Q: What is the target, and where does the binder sit on it?

A: It is the cell shape determination protein CcmA from Verrucomicrobiota. A 79-residue minibinder lies against a run of strands and loops near its N-terminus. Every structure and binding effect here is inferred by computation, not measured.

Q: The target sequence is: MNLNNITSLVTEPSTSKNILTSDVELTGTLKFDSEMIFDGKLDGEIISEGTLTLGKNAVIKGDVRTKTVIIHGTVNGNVTVQERCELKSNAELLGDLKAMRIIIEEGATFIGHSEVTPSKNASRGSATKPSLTEDAA

The starting binder is: SILRITPENVSEEALRALLRRMRLPEGRRPRLVSLEYEVRESEEGNGIMTRTYTFRIRVEVLGRPFPFTLILPDYYRPN

This is the structural model for those sequences.
């Protein structure tokens, strides 16, 4: 049923998420390295080596540069992510999007150019050159 | 009430108000460890100057540090 797991033994959560609520408006650059949920308005840039989640009330005017971004709100500007960008239902992205993977859910609006740049998958299973006999293309 | 953090109104009081609007998923508030800032000015050309406020904020969340930075550029023309 239960044991002692709440208190002292493993009290260190592996992740810490901070939520900036919808009543915050920032002008400038927000930079962080881990995870953050931002649900306010920002005019400027968001820069992270971690994961950004933009809440349903979020409105970003400017650029977003992260490792991963999950967008429920609105971005007017360019999104450049190192790995994955997800546009959730009702999300709006007006601008360009660069990522290794782009996931767009039903109901999301994306207007702009996209560039998907996978880098590591090109070398799986085919490290050798055509100097060998190859029956697959 | 909307808390606006802009180059024109940034202050220690405004940043502390921002920290009060940070929440953990469990409704707990992060604990401020340190707030450091600097101001730099540079020229953009065409008579436009930039005054940049950089705030390095460290909070403690459940015993772990969480650093983040706000960089607030203010563009203006000197008289």
């Amino acid at each position: 049923m239960n044991l002692n797991n709440i208190t002292s033994l493993v009290t260190e959560p592996s992740t810490s998420k901070n939520i900036l609520t919808s009543d915050v408006e920032l002008t400038g650059t927000l930079k962080f390295d881990s995870e953050m949920i931002f649900d306010g308005k920002l005019d400027g840039e968001i820069i992270s080596e971690g994961t950004l989640t933009l809440g349903k009330n979020a409105v970003i005017k400017g650029d977003v540069r992260t490792k991963t971004v999950i967008i429920h709100g609105t971005v007017n500007g360019n999104v450049t992510v190192q790995e994955r960008c997800e546009l959730k239902s009702n999300a709006e992205l007006l601008g360009d999007l660069k990522a290794m993977r782009i996931i767009i859910e039903e109901g999301a609006t994306f207007i702009g150019h996209s560039e998907v740049t996978p880098s590591k998958n090109a070398s799986r299973g085919s490290a050798t050159k055509p100097s060998l006999t190859e029956d697959a293309a | 009430s909307i808390l606006r953090i802009t180059p024109e109104n940034v202050s220690e009081e405004a940043l502390r108000a921002l920290l009060r609007r940070m929440r953990l998923p469990e409704g707990r508030r992060p604990r401020l460890v340190s707030l450091e800032y600097e101001v730099r000015e540079s020229e953009e050309g065409n008579g436009i100057m930039t005054r940049t406020y950089t705030f390095r904020i460290r909070v403690e969340v459940l015993g772990r540090p969480f650093p983040f930075t706000l960089i607030l550029p203010d563009y203006y023309r000197p008289n």

Should I expect mutating binder Leu3 to Gly and Arg4 to Tyr to leave binding intact, or change it?

A: Change it, much for the worse, according to the prediction. In the binder's first strand, Leu3 makes backbone hydrogen bonds with target Asp23 and Glu25, and Arg4 rests against that glutamate. The variant cannot be placed reliably, so its contacts are unknown. Flexible glycine may loosen the strand while tyrosine removes a helpful charge. The starting binder remains the current lead.

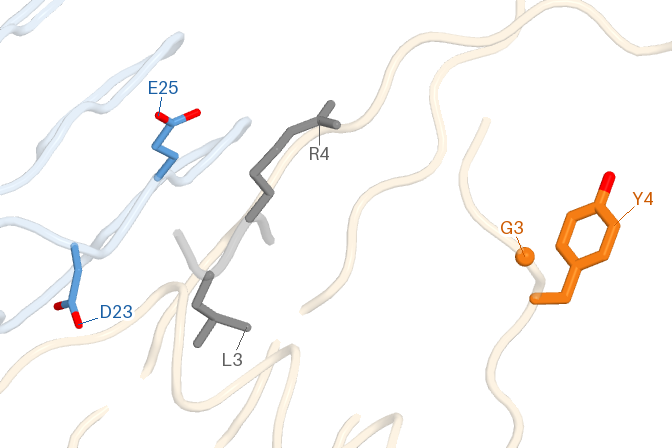
Leu3 to Gly and Arg4 to Tyr are overlaid on the earlier pose, with old side chains gray, new ones orange, and target Asp23 and Glu25 blue. In every panel, a dashed line is a polar contact in that particular model; the description keeps to bonds found in a majority of the models.

Q: What would you expect if binder Leu24 were changed to Asp?

A: Expect much stronger binding, probably. This loop leucine only grazes target Lys17 and Asn18. Aspartate does likewise and also brushes target Ile19, while binder Arg23 stops leaning on target Thr21. Such light contacts hardly explain the gain, though a negative charge may suit the nearby lysine. This becomes the current lead.

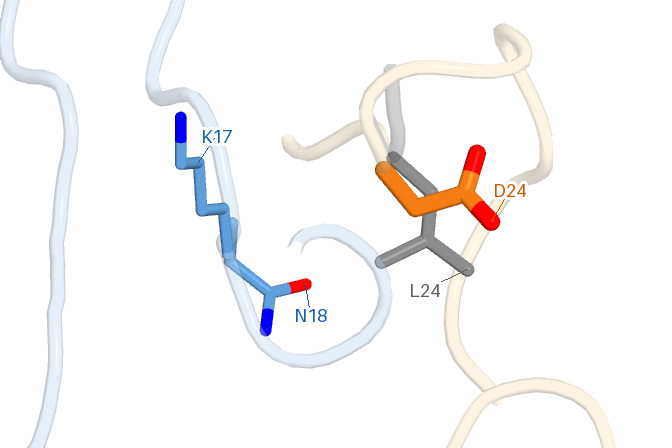
Leu24 to Asp is shown beside target Lys17 and Asn18.

Q: Is binder Arg4 to Lys with Phe66 to Arg a neutral change?

A: No, it's predicted to be detrimental, and both are dropped. Lys4 still touches target Glu25 but lacks arginine's salt bridge. In the fourth strand, Phe66 nestles against target Asn18, Phe32 and Met36, whereas Arg66 meets Ser16 and Asn18, leaving the hydrophobic pair. Binder Phe68 picks up Met36, apparently without making up the difference. Either mutation could be responsible.

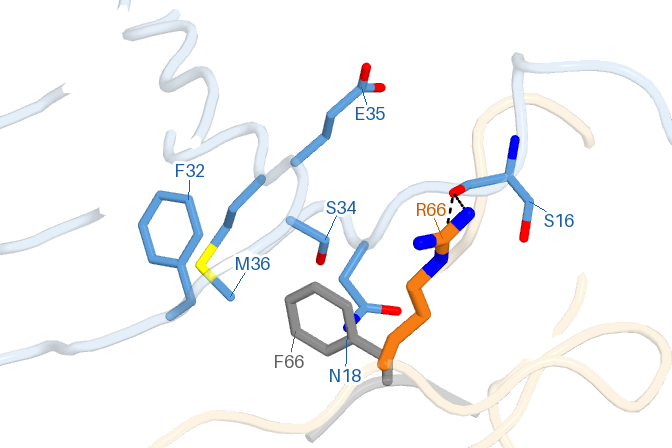
Phe66 to Arg is shown with target residues including Ser16, Asn18, Phe32 and Met36.

Q: Rate binder Ala14 to Ser as positive, negative, or null for affinity.

A: Null, most likely, in the model. Neither residue at this helix position keeps contact with the target, so the added hydroxyl presumably has little to offer. The current lead keeps alanine.

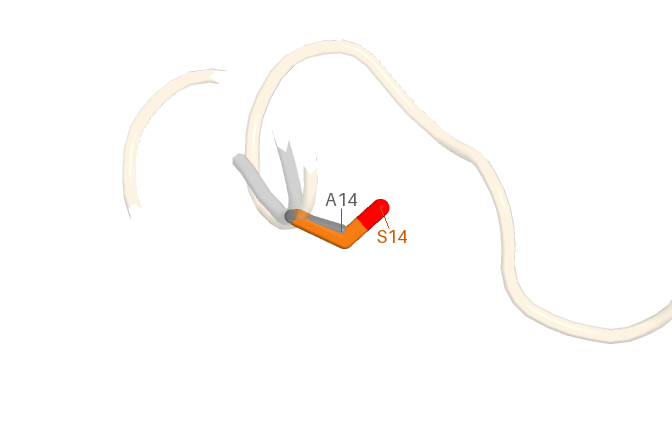
Ala14 to Ser is shown with the old binder overlaid on the new pose and no target residue nearby.

Q: True or false: mutating binder Arg4 to Phe, Ile5 to Arg and Pro67 to Ile strengthens binding.

A: False; predicted binding gets far weaker, and none is kept. Arg4 pairs with target Glu25, while Ile5 makes backbone hydrogen bonds with Glu25 and Thr27 and lies against Leu26. Their replacements hold no lasting contact, and binder Ile2 and Leu3 lose contacts too. Position 67 only skims target Phe32, plus Asp33 as isoleucine. A charge facing hydrophobic Leu26 may help peel the first strand away, but this round isolates no mutation.

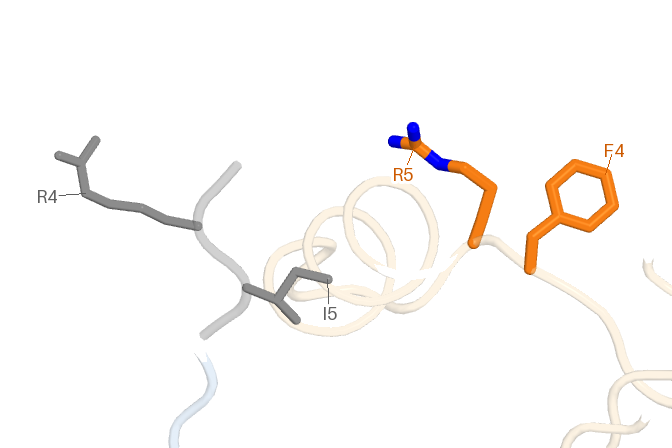
Ile5 to Arg and Arg4 to Phe are shown with the old binder overlaid on the new pose and no target residue nearby.

Q: Should I expect binder Pro7 to Asn with Arg23 to Leu to leave binding intact?

A: Expect a large change for the worse. Loop residue Pro7 sits against target Thr27, a contact asparagine gives up. Leu23 preserves arginine's backbone hydrogen bond with target Ile19 and adds contact with Thr21. Losing proline's rigidity or arginine's charge could matter. The current lead stands.

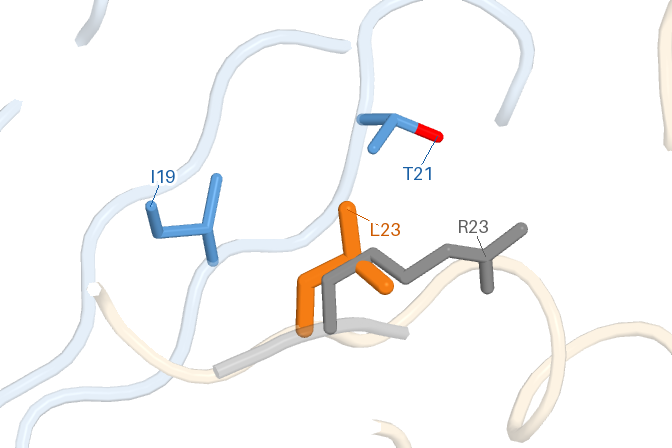
Arg23 to Leu is shown with target Ile19 and Thr21.

Q: What would you expect from binder Arg23 to Leu alone?

A: Expect much weaker binding, likely, so arginine stays. The backbone bond to target Ile19 survives, but binder Pro25 comes away from target Lys17. Arginine may support the loop's shape or complement the site's acidic residues, though the contacts don't establish why. This mutation suffices for a large predicted loss, leaving the effect of Pro7 to Asn unresolved.

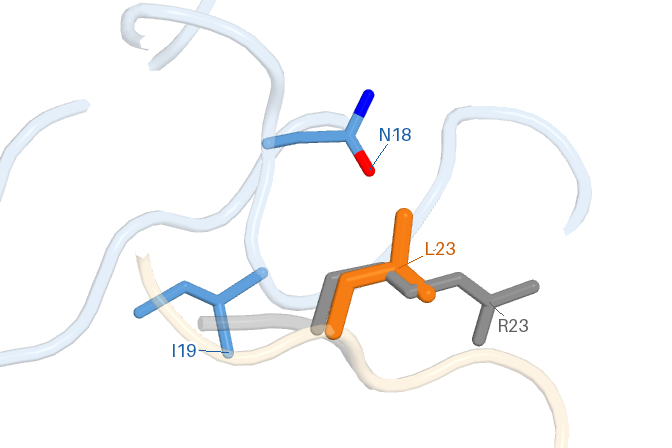
Arg23 to Leu is shown near target Asn18 and Ile19, with the old binder overlaid on the new pose.

Q: Is binder Arg21 to Gln neutral as far as binding goes?

A: No, it's computed to be detrimental and is not kept. From the helix, Arg21 hydrogen-bonds to target Thr21, lies against Asp23 and Val24, and forms a salt bridge with that aspartate. Glutamine still engages Thr21 and Val24 but loses Asp23, suggesting that neutral hydrogen bonding cannot replace the charge pair.

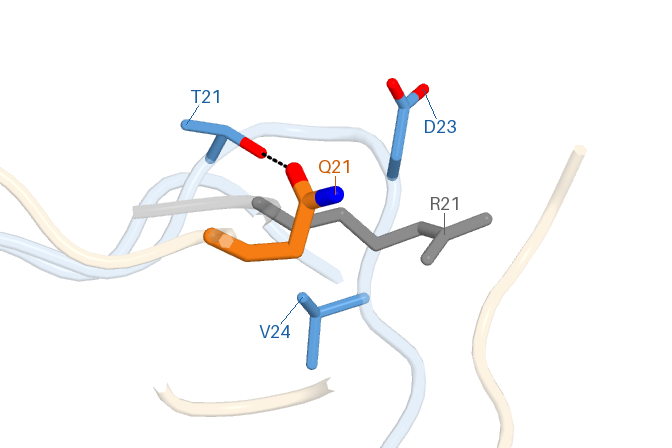
Arg21 to Gln is shown with target Thr21, Asp23 and Val24.

Q: Rate binder Val10 to Ala with Arg77 to Pro as positive, negative, or null.

A: Negative for predicted affinity, so neither carries forward. Both are loop positions without stable target contact before or after, and the interface offers no explanation. An effect on the binder's own fold is possible.

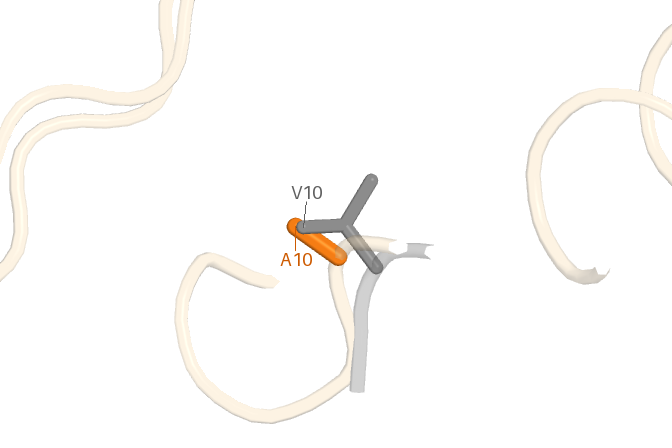
Val10 to Ala is shown with the old binder overlaid on the new pose and no target residue nearby.

Q: True or false: binder Leu72 to Ser strengthens binding.

A: False; modelled binding gets weaker, and leucine stays. Both residues at this fourth-strand position just brush target Thr27. With serine, however, binder Thr6 loses contact with Thr27, and binder Leu70 with target Leu30. Hydrophobic bulk here may brace neighboring parts of the interface.

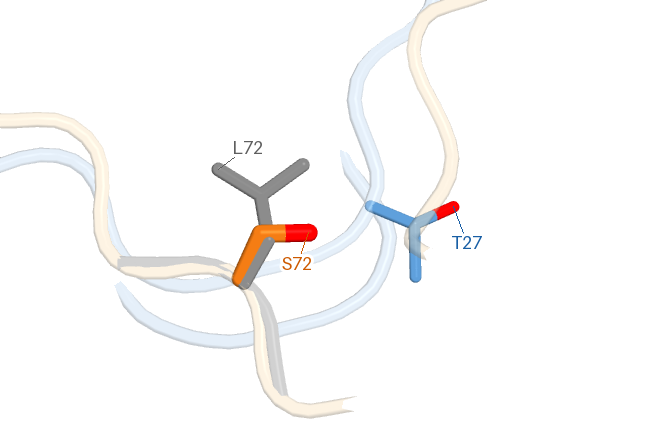
Leu72 to Ser is shown near target Thr27, with the old binder overlaid on the new pose.

Q: Should I expect binder Leu19 to Val and Tyr37 to Lys to leave binding intact, or change it?

A: Change it for the better, the prediction says, and both join the current lead. Position 19 in the helix and position 37 in the second strand have no persistent target contact in either version. Elsewhere, binder Arg64 gains contact with target Ser14, and binder Arg21 loses a backbone bond with target Thr21. The benefit seems indirect and cannot be assigned to either mutation.

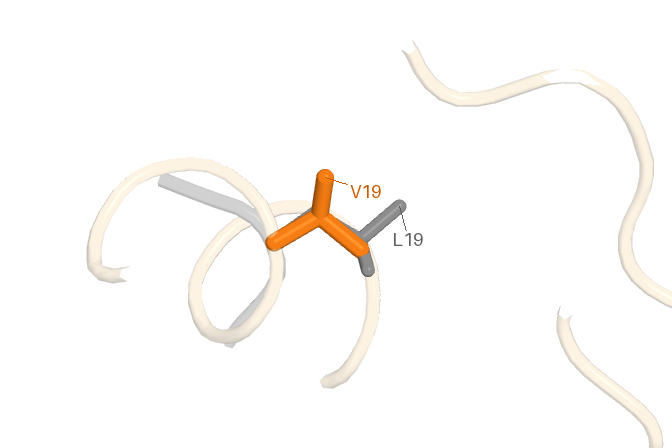
Leu19 to Val is shown with no target residue close enough to draw.

Q: What would you expect if binder Thr69 became Ile?

A: Expect roughly unchanged binding. This fourth-strand position keeps its backbone hydrogen bond with target Lys31. Isoleucine also rests against that lysine, while binder Arg64 leaves target Ser14. An added contact need not bring a net gain, and threonine stays.

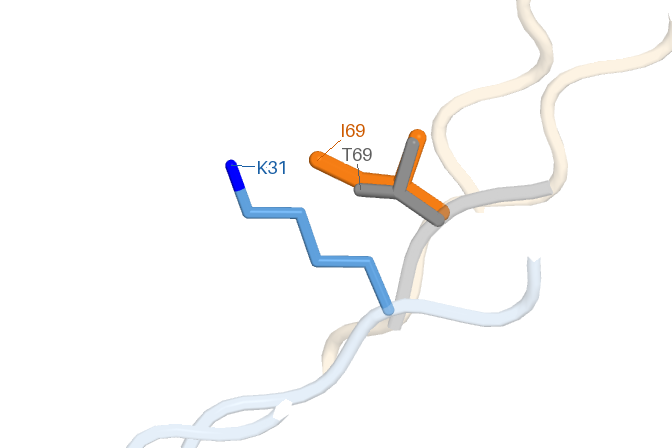
Thr69 to Ile is shown beside target Lys31.

Q: Is binder Thr69 to Lys a neutral change?

A: Yes, neutral in the prediction, and it is not adopted. The backbone bond persists despite placing a positive charge near target Lys31. Binder Phe68 gains contact with target Leu30 and Phe32, while Arg64 again leaves Ser14. Both rounds suggest that position 69 contributes mainly through its backbone.

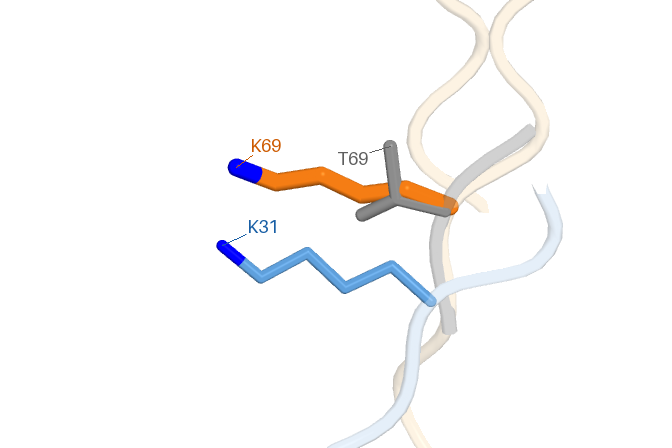
Thr69 to Lys is shown beside target Lys31.

Q: Rate binder Leu15 to Ile, Thr50 to Val and Leu72 to Phe together for affinity.

A: Positive, most likely, as computed, making this the current lead. Phe72 settles against target Thr27, which leucine only grazes. Position 15 in the helix and position 50 in the third strand still lack regular target contact. Binder Leu18 shifts from target Val24 to Leu26, Phe68 gains target Phe32, and Arg64 loses target Ser14. A benefit from bulk at position 72 would fit the serine result, but the credit belongs to the group.

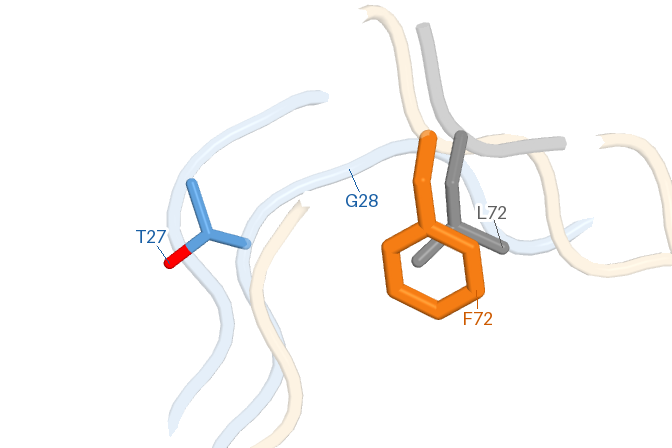
Leu72 to Phe is shown with target Thr27 and Gly28.

Q: True or false: binder Val61 to Thr strengthens binding.

A: False; predicted binding is essentially unchanged. These similarly shaped residues in the third strand both skim target Ser16 and Asn18, and the hydroxyl gains no evident partner there. Valine stays.

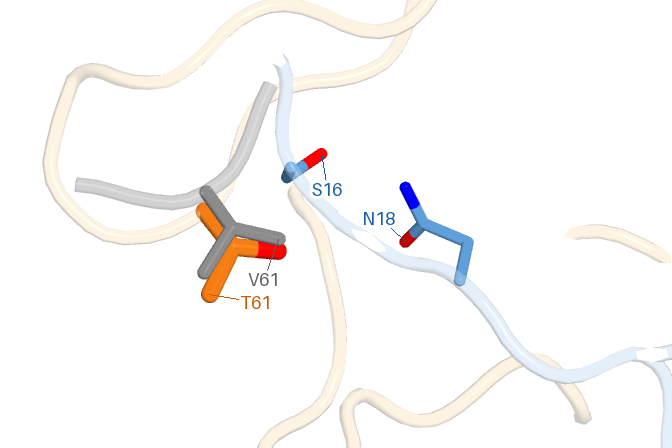
Val61 to Thr is shown with target Ser16 and Asn18.

Q: Should I expect binder Leu3 to Val to leave binding intact, or change it?

A: Expect it to stay intact. Valine preserves the backbone hydrogen bonds with target Asp23 and Glu25. Unlike glycine, it favors strand geometry, which may be what this position needs. The current lead keeps leucine.

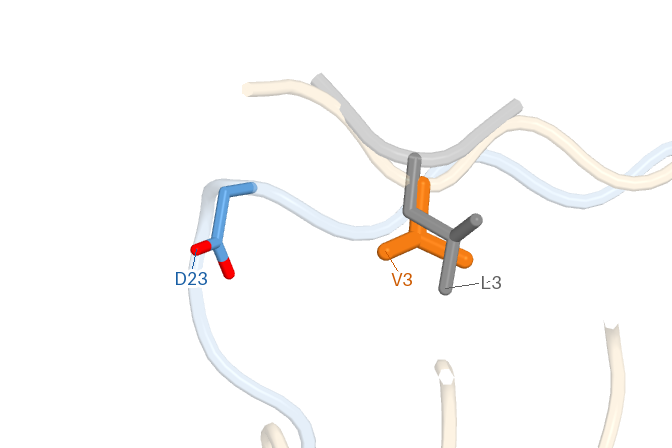
Leu3 to Val is shown beside target Asp23.

Q: Which design ranks best overall?

A: The one carrying Leu15 to Ile, Leu19 to Val, Leu24 to Asp, Tyr37 to Lys, Thr50 to Val and Leu72 to Phe. It ranks far above the start, with a confidently predicted interface.

Its sequence is: SILRITPENVSEEAIRALVRRMRDPEGRRPRLVSLEKEVRESEEGNGIMVRTYTFRIRVEVLGRPFPFTLIFPDYYRPN

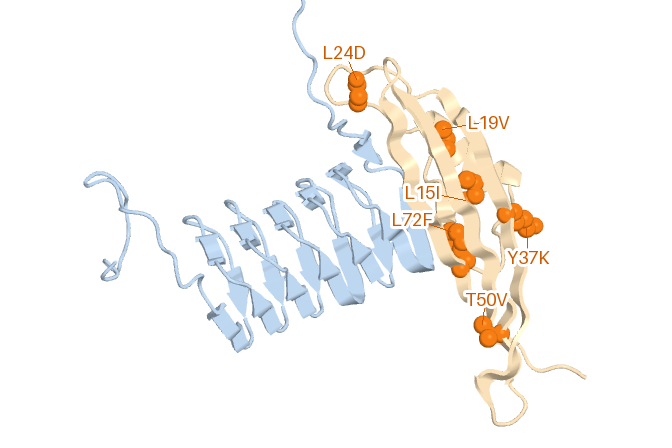
The whole complex shows the target in pale blue and the binder in pale orange, with side chains that differ from the start as orange spheres.

Q: What does this target want from a binder?

A: The predictions favor strand pairing along two stretches: binder Leu3 and Ile5 with target Asp23, Glu25 and Thr27, and binder Thr69 and Ile71 with target Lys31 and Thr29. Position 3 tolerates valine, and position 69 isoleucine or lysine.

They also favor hydrophobic side chains over the target's nonpolar residues: binder Ile5 and Leu18 on Leu26, Leu18 and Met22 on Leu20, Phe66 and Phe68 on Phe32 and Met36, and Leu70 on Leu30. Binder position 72 appears to prefer a large hydrophobic residue. For charge, they favor binder Arg4 and Arg21 opposite target Glu25 and Asp23, along with Arg23 and Asp24 in the binder's loop.

Single mutations argue against glutamine at binder position 21, leucine at 23 or 24, and serine at 72. Combined mutations argue, less certainly, against glycine in the first strand, replacing Arg4, and putting a charge at position 5 or 66.